Side-chain requirements for a minibinder against an ASCH domain-containing protein

A protein surface that mixes aromatic rings and prolines with basic side chains poses two chemical problems at once. A binder has to cover the nonpolar groups closely enough to displace water, and it also has to supply partners for any charges and hydrogen-bonding groups that it buries along the way. The site studied here, on an ASCH domain-containing protein from Alphaproteobacteria, was such a surface.

The target sequence was: MADTIPAITVWQPWATLIALKLKPWEFRKWPAPKSLVGRRLAIHAGARPMKKDELKELLLMLRKEGEMGTGLEVEPSIELLERCLAGLALPLSHIVCTVRLGTPILASQLPARYVDSDRINHQMFAWPMEEVRALEPPVPATGAQGFWNWKGADAHG

The starting design was a helical minibinder of 70 residues: MSEEFKEVLELVEELKEEAKKEGVDPNLVRELEILAKGDDKAMRETFLKSLRENGAEILKEWRAMRAALQ

This is the structural model for those sequences.
Amino acid sequence: MADTIPAITVWQPWATLIALKLKPWEFRKWPAPKSLVGRRLAIHAGARPMKKDELKELLLMLRKEGEMGTGLEVEPSIELLERCLAGLALPLSHIVCTVRLGTPILASQLPARYVDSDRINHQMFAWPMEEVRALEPPVPATGAQGFWNWKGADAHG
Amino acid sequence: MSEEFKEVLELVEELKEEAKKEGVDPNLVRELEILAKGDDKAMRETFLKSLRENGAEILKEWRAMRAALQ
């Protein structure tokens, strides 16, 4: 039966940053199809562990470039990342929130100058992460790369 | 303007041929074509550039999305 919603897998700390409303834009290589706009998406934290070098690099970008270089809410993101460096574990292989997908725009149209903050690769489209609903607690799920169907939506909302 | 539109259509046709070789659902190609022909010129041009550079990845994600939406 249709008890699933679309899910996207995002590496930590980016998945938790979305769930905390600190990362309002998810950057992708394509604009979402119109049929997906306005729908709920599950945000799945992938299995990949955070690497300390990557956290330190992101912290450096936040301190040097701020919101303009990262697209993130600066002070709360710094606080989270410093806790992660001090040993805070973030959920892996879990759904951490659902969002409403807003109408994608070009990354170049954002007020912030830098938009490829979650990887080295340049991503051209910004997908708005709207109406975030954190799952408390996060829900275990084995995801796939990219889009996939999450069957747990009915049990946890 | 007309020449730019012809160039856009040529790129979409190339993607269609690649999709046929991979056995991809023709409805996926139609959805991508609709996006490519959108009213926003900057969005259209950026999407077509991404299709040229990332077409196989986009088609794979679209297939997963179509399955999720049915």
């Amino acid at each position: 039966m249709a008890d699933t919603i679309p899910a996207i897998t995002v590496w930590q700390p980016w998945a938790t940053l979305i769930a905390l409303k600190l990362k309002p834009w998810e950057f992708r290589k394509w604009p979402a199809p119109k049929s997906l706009v306005g729908r709920r998406l599950a945000i799945h934290a992938g299995a990949r562990p955070m690497k300390k070098d990557e956290l330190k690099e992101l912290l450096l970008m936040l301190r040097k470039e701020g919101e303009m270089g990262t697209g993130l809410e600066v002070e709360p993101s710094i606080e989270l990342l410093e806790r992660c460096l001090a040993g805070l574990a973030l959920p892996l292989s879990h759904i951490v929130c659902t969002v409403r997908l807003g109408t994608p725009i070009l990354a170049s149209q954002l007020p912030a100058r830098y938009v490829d903050s979650d990887r080295i690769n340049h991503q051209m489209f910004a997908w708005p992460m709207e109406e975030v609903r954190a799952l408390e607690p996060p829900v275990p799920a084995t995801g796939a790369q990219g889009f996939w169907n999450w069957k747990g939506a009915d049990a946890h909302g | 303007m007309s020449e730019e539109f012809k160039e856009v259509l040529e790129l979409v046709e190339e993607l269609k041929e690649e999709a046929k070789k991979e056995g991809v659902d023709p409805n996926l190609v139609r959805e991508l074509e609709i996006l490519a022909k959108g009213d926003d010129k900057a969005m259209r041009e950026t999407f077509l550039k991404s299709l040229r550079e990332n077409g196989a990845e986009i088609l794979k994600e679209w297939r997963a999305m179509r399955a999720a939406l049915q």

Nothing was measured in the laboratory, and all structures and effects on binding were predicted by computation. Each mutant was made from the best design then available, called the template, and was compared with it. Mutations always refer to the binder.

In the starting model, the binder's third helix supplied most of the interface. Near its beginning, M43, T46 and F47 covered a nonpolar patch formed by target P31, I105, L106, M124 and F125. In its middle, S50, N54 and E57 made polar contacts with target K29, while binder I58, E61 and W62 surrounded target W30. Toward its end, A64, M65 and A68 lay against target F147, P33 and P6. From the second helix, E31 and L35 also reached target P33.

The first mutant, V24I, was predicted to be harmless, binding about as well as the template. Position 24 lay in a loop, where neither valine nor the slightly larger isoleucine kept a lasting contact with the target. Elsewhere, binder K49 came to rest on target M124 and binder M65 on target L36, without evident benefit. The starting design remained the template.

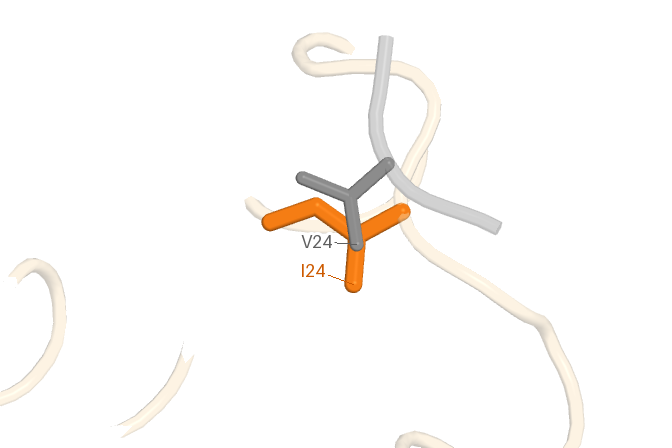
The V24I mutation, with the old side chain in gray and the new one in orange; target residues, blue in close-ups, are too distant to be drawn here. In every panel, a dashed line is a polar contact in that particular model; the description keeps to bonds found in a majority of the models.

A mutant combining M43F, F47Y and L69K was predicted to bind more weakly. M43 had fitted among target P31, I105, L106 and F125, binder F47 had rested on target P31, and L69 had only grazed the target at the far end of the helix. The mutant could not be placed reliably, so its contacts were unknown. A rigid ring replacing flexible methionine, or a hydroxyl added beside a nonpolar patch, might have spoiled the fit, but the three effects could not be separated. None of the mutations was kept.

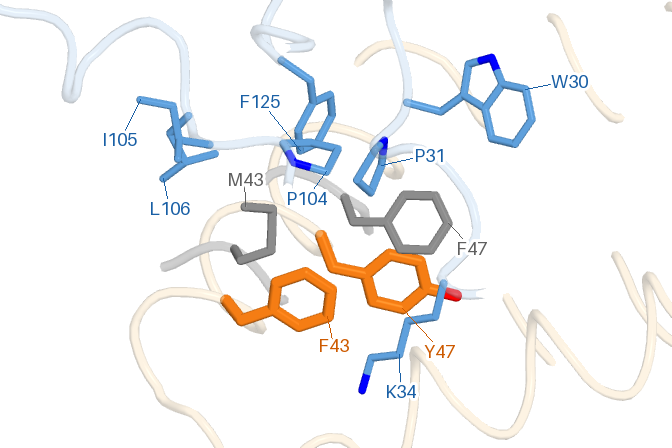
M43F and F47Y laid onto the template's pose, with target residues including P31, I105, L106 and F125.

For A42Q with E57K, the predicted effect was negative, and the pair was discarded. A42 had made only glancing contact with target L106, whereas E57 had formed a salt bridge with target K29. No dependable complex emerged. Charge reversal was a plausible cause, since it would set one lysine against another, although the glutamine might also have contributed.

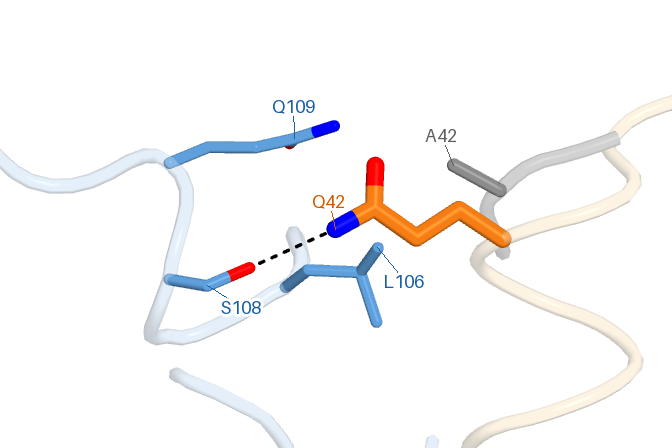
A42Q beside target L106, S108 and Q109.

E61L alone was predicted to be harmful and was not retained. The glutamate had formed a salt bridge with target R28, hydrogen-bonded to target W30, and lain against both that tryptophan and target G146. The mutant's position on the target was uncertain. Leucine can cover a ring but its side chain cannot accept a hydrogen bond, which suggested that this spot needed a polar partner as well as bulk.

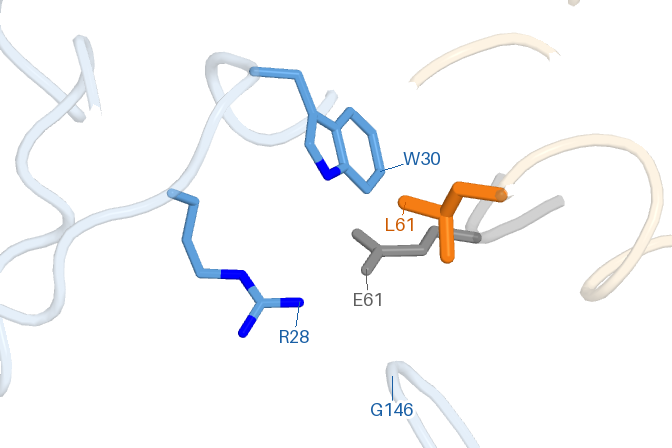
E61L superimposed on the template's pose, with target R28, W30 and G146.

The S50W mutant was predicted to bind more weakly, leaving the template unchanged. Serine had hydrogen-bonded to the backbone of target K29 and touched target M124. Reaching a backbone with so short a side chain requires a close approach, so tryptophan probably both removed the bond and crowded the interface. There was no reliable model of the mutant complex to confirm this.

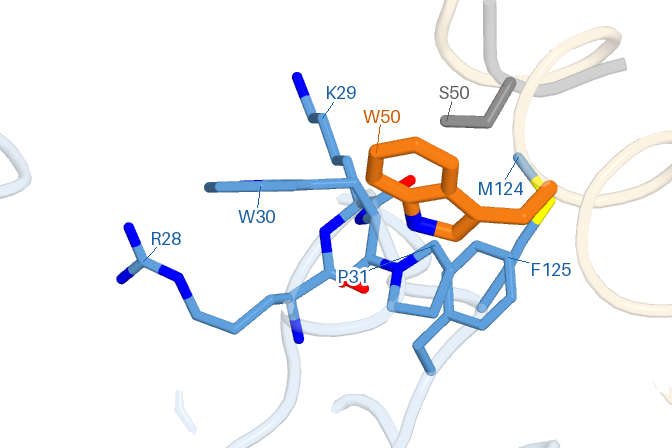
S50W laid onto the template's pose, among target residues including K29, W30, M124 and F125.

M43R had a negative predicted effect and was set aside. The arginine's contacts could not be established, but methionine had been surrounded by proline, isoleucine, leucine and phenylalanine from the target. None of those side chains can compensate a charge for the water it loses on burial, which offered a likely explanation.

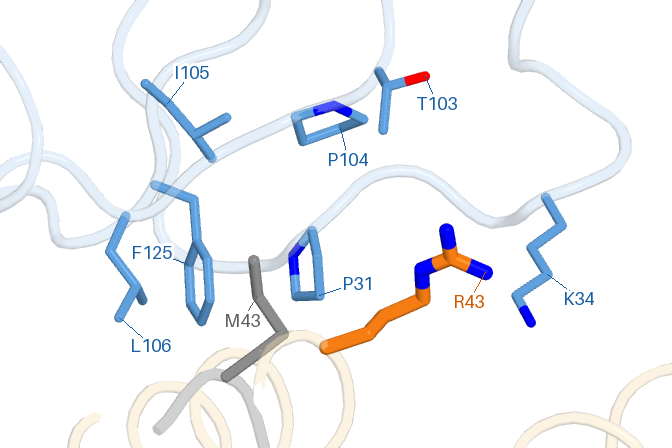
M43R placed in the template's pose, near target residues including P31, I105, L106 and F125.

Together, A42F, E57D and I58L were predicted to be harmful, and none was carried forward. In the template, A42 sat at the rim, E57 paired with target K29, and I58 leaned on target W30. The mutant gave no trustworthy binding geometry. Two of the changes were conservative, yet aspartate has a shorter reach than glutamate, and leucine branches at a different carbon from isoleucine. Either difference, or the large ring at position 42, could have mattered.

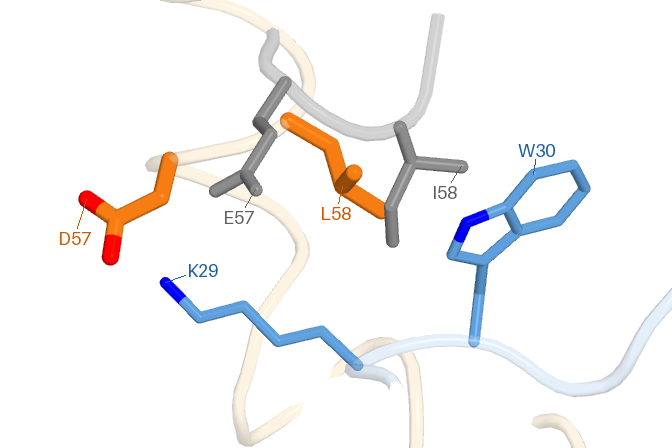
I58L and E57D overlaid on the template's pose, with target K29 and W30.

The mutant carrying D40V, T46A and A64G was predicted to bind more weakly and was dropped. D40, in a loop, had no persistent target contact, while T46 had touched target L106, M124 and F125, and A64 had touched target F147. The new arrangement was unresolved. Trimming two contacting side chains might have left gaps, and glycine tends to loosen a helix, but no single mutation could be blamed.

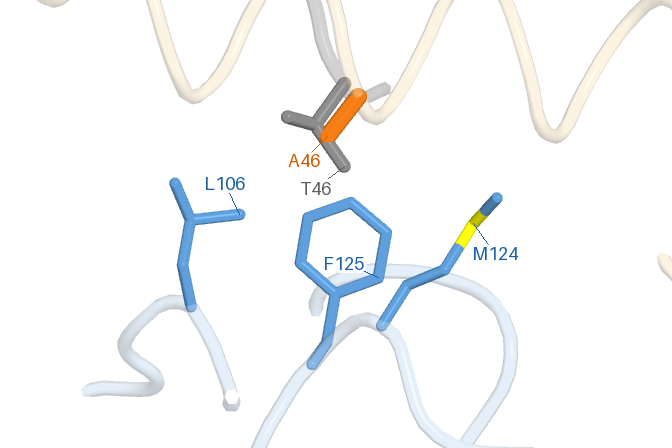
T46A with target L106, M124 and F125.

The predicted effect of E53P was negative, so the template stood. E53 had only brushed target M124, and losing so little contact hardly explained the result. Proline, however, lacks the amide hydrogen that helical hydrogen bonding requires. Although the mutant could not be positioned with confidence, a distortion in the middle of the main binding helix was a reasonable inference.

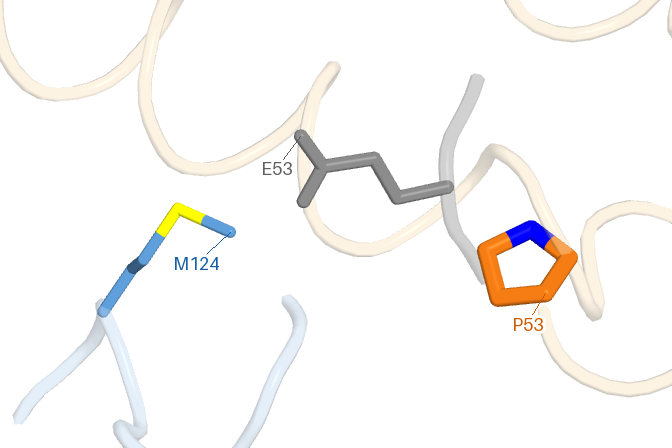
E53P laid onto the template's pose beside target M124.

A42V, E57D and A68E in combination were predicted to be harmful and were not adopted. A68 had lain against target P6, where a glutamate would bring both bulk and charge to a nonpolar contact. Aspartate might again have fallen short of target K29, and valine suits a helix less well than alanine. With no dependable model of the complex, these possibilities remained open.

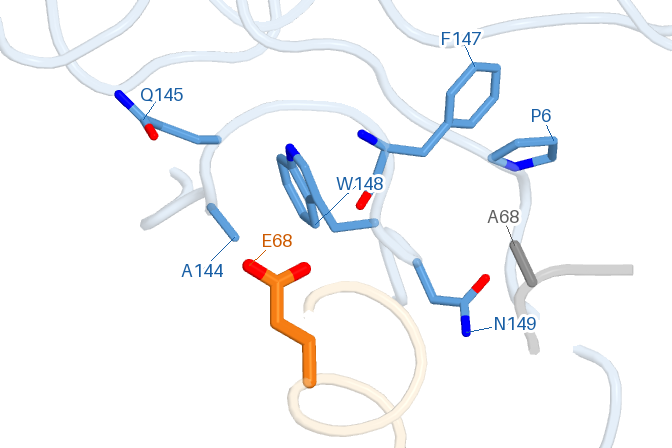
A68E superimposed on the template's pose, with target residues including P6, F147, W148 and N149.

With E31T, S50W and A68W, the binder was predicted to bind more weakly, and the template was kept. The original residues had contacted target P33, the K29 backbone and P6, respectively, and the contacts of their replacements could not be assigned. S50W had already been unfavorable alone and might have sufficed here, so little could be concluded about the other two.

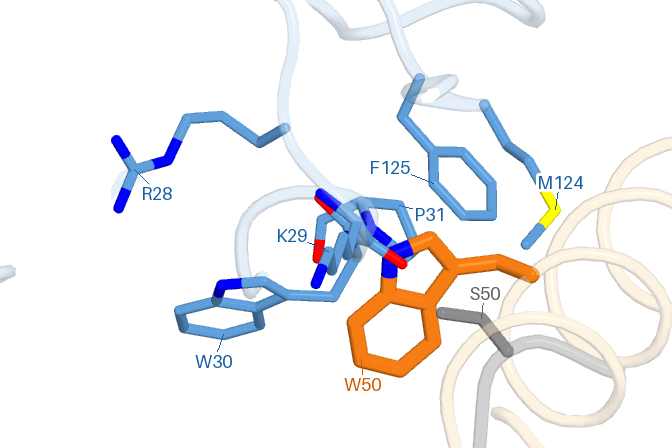
S50W from the triple mutant, laid onto the template's pose near target K29, W30, M124 and F125.

The mutant combining F5E, W62Y and A67E was predicted to bind more tightly and became the template. Position 5, in the first helix, held no lasting target contact before or after. Tyrosine at 62 kept the contact with target W30 and added one with target P33. At 67, a backbone hydrogen bond to target N149 gave way to marginal contact with target T4 and N149. Elsewhere, binder E61 reached target F147 and binder M65 reached target L36. The smaller aromatic ring might have let the helix settle differently, but the gain belonged to the three mutations as a set.

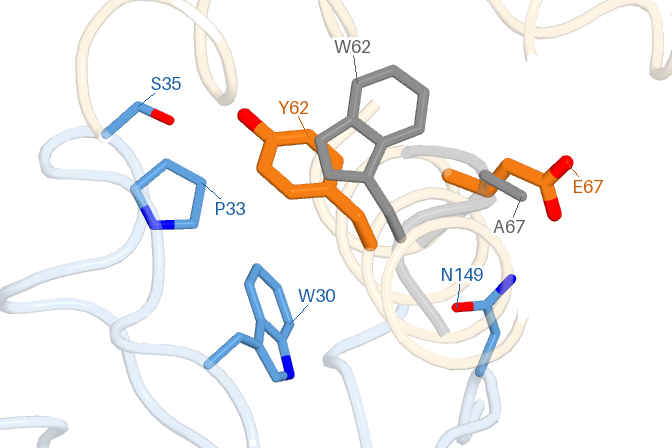
W62Y and A67E with target W30, P33, S35 and N149.

Against this template, M43R with M65N was predicted to be very harmful, and both were rejected. M65 had nestled among target W30, L36, W127 and F147, a hydrophobic cluster that short, polar asparagine would be expected to fill poorly. M43R had already been unfavorable by itself. No reliable complex was obtained, but the large loss was consistent with weakening nonpolar anchors at both ends of the helix.

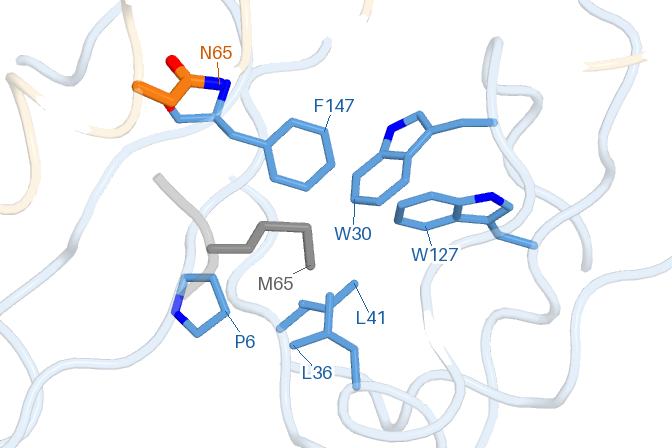
M65N overlaid on the template's pose, among target residues including W30, L36, W127 and F147.

T46V was predicted to be helpful and was carried into the template. Threonine had touched target L106, M124 and F125, and valine retained L106 and F125. Binder I58 gained a contact with target K29, while binder E61 lost its contact with target F147 and binder A68 lost a backbone hydrogen bond to target T4. Valine has nearly the shape of threonine, with a methyl in place of the hydroxyl, so the gain probably reflected a better chemical match to the nonpolar patch.

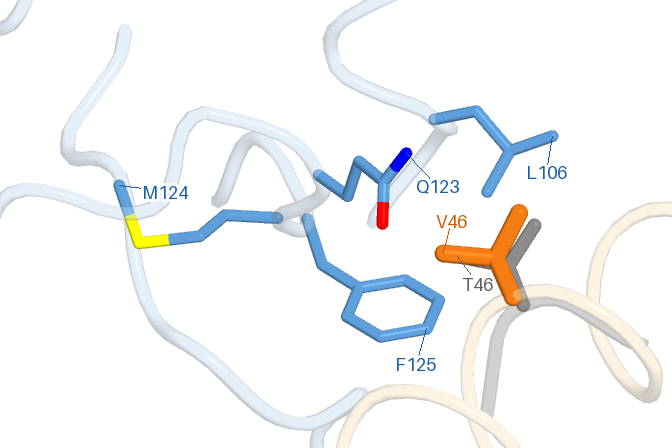
T46V beside target L106, Q123, M124 and F125.

For Y62F, the predicted effect was negative, and tyrosine stayed. In the current template Y62 lay against target W30, whereas phenylalanine touched both target W30 and P33. The contacts therefore did not explain the loss. The hydroxyl might have suited a partly solvated position, although no hydrogen bond from it to the target was seen.

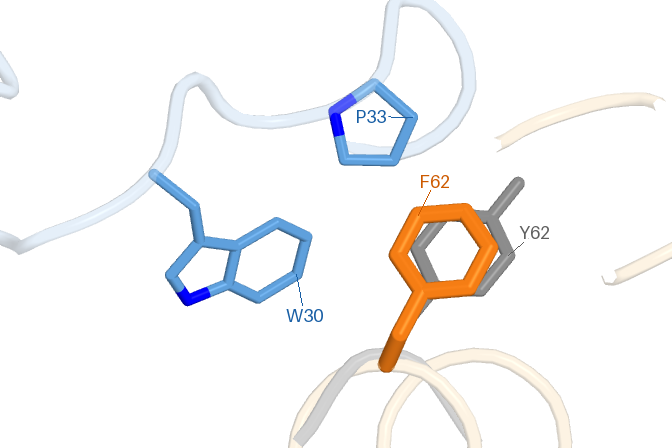
Y62F with target W30 and P33.

The double mutant S50A and E61Q was predicted to bind far more weakly and was discarded. S50 had bonded to the backbone of target K29, and E61 had engaged target R28 and W30. The mutant's placement was uncertain, but alanine lacks the hydroxyl and glutamine lacks the charge. Since neither added appreciable bulk, the result pointed to lost polar interactions, without showing which mattered more.

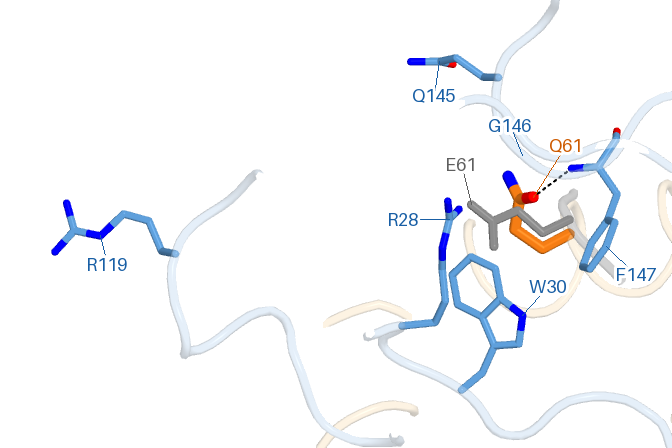
E61Q with target residues including R28, W30, G146 and F147.

V8L with L9Q was predicted to bind far more tightly, and this mutant became the template. Both positions lay in the first helix and had no sustained contact with the target in either form. The one change noted at the interface was the loss of the salt bridge between binder E61 and target R28, so the contacts did not account for the gain. An indirect effect on the binder's own fold was possible, and neither mutation was tested alone.

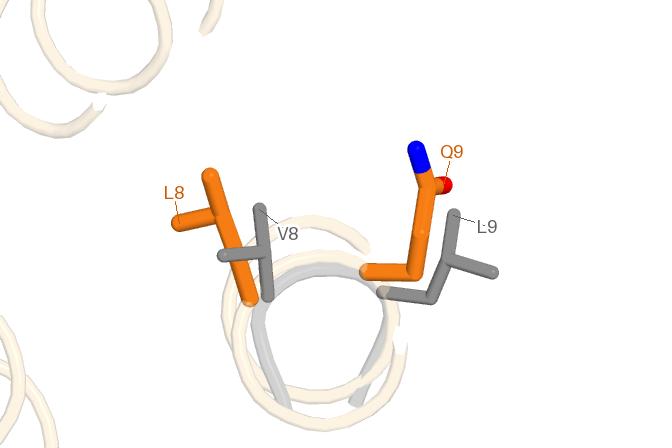
V8L and L9Q, with no target residue near enough to be drawn.

The best design overall thus carried F5E, V8L, L9Q, T46V, W62Y and A67E. It was predicted to bind far more tightly than the starting design, and its interface was modelled with confidence.

Its sequence was: MSEEEKELQELVEELKEEAKKEGVDPNLVRELEILAKGDDKAMREVFLKSLRENGAEILKEYRAMREALQ

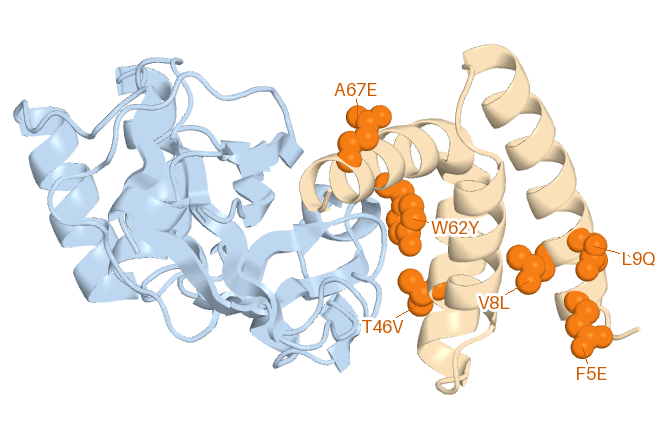
The whole final complex, with the target in pale blue, the binder in pale orange, and the side chains that differ from the start as orange spheres.

Taken together, the predictions favored a continuous helix with nonpolar contacts at both ends and polar contacts between them. At one end, binder M43, V46 and F47 covered the patch around target P31, L106 and F125, assisted by binder L35, and valine was preferred to threonine at 46. At the other, binder M65, A68 and L69 covered the region around target P6, L36 and F147. In the middle, target K29 was met by a small hydrogen-bonding serine at binder position 50, an amide at 54 and a glutamate at 57. Target W30 was enclosed by isoleucine at 58, glutamate at 61 and an aromatic ring at 62, where tyrosine was preferred to phenylalanine. E61 kept its hydrogen bond to that tryptophan in the best design, whereas its salt bridge appeared dispensable.

The predictions argued against a positive charge at binder position 43, a bulky residue at 50, proline within the binding helix and a nonpolar replacement at 61. Less directly, because the evidence came from combined mutations, they discouraged shortening or reversing the charged side chain at 57 and placing polar residues at 65 or 68. They also favored attention to the first helix, where mutations away from the target produced a large predicted gain.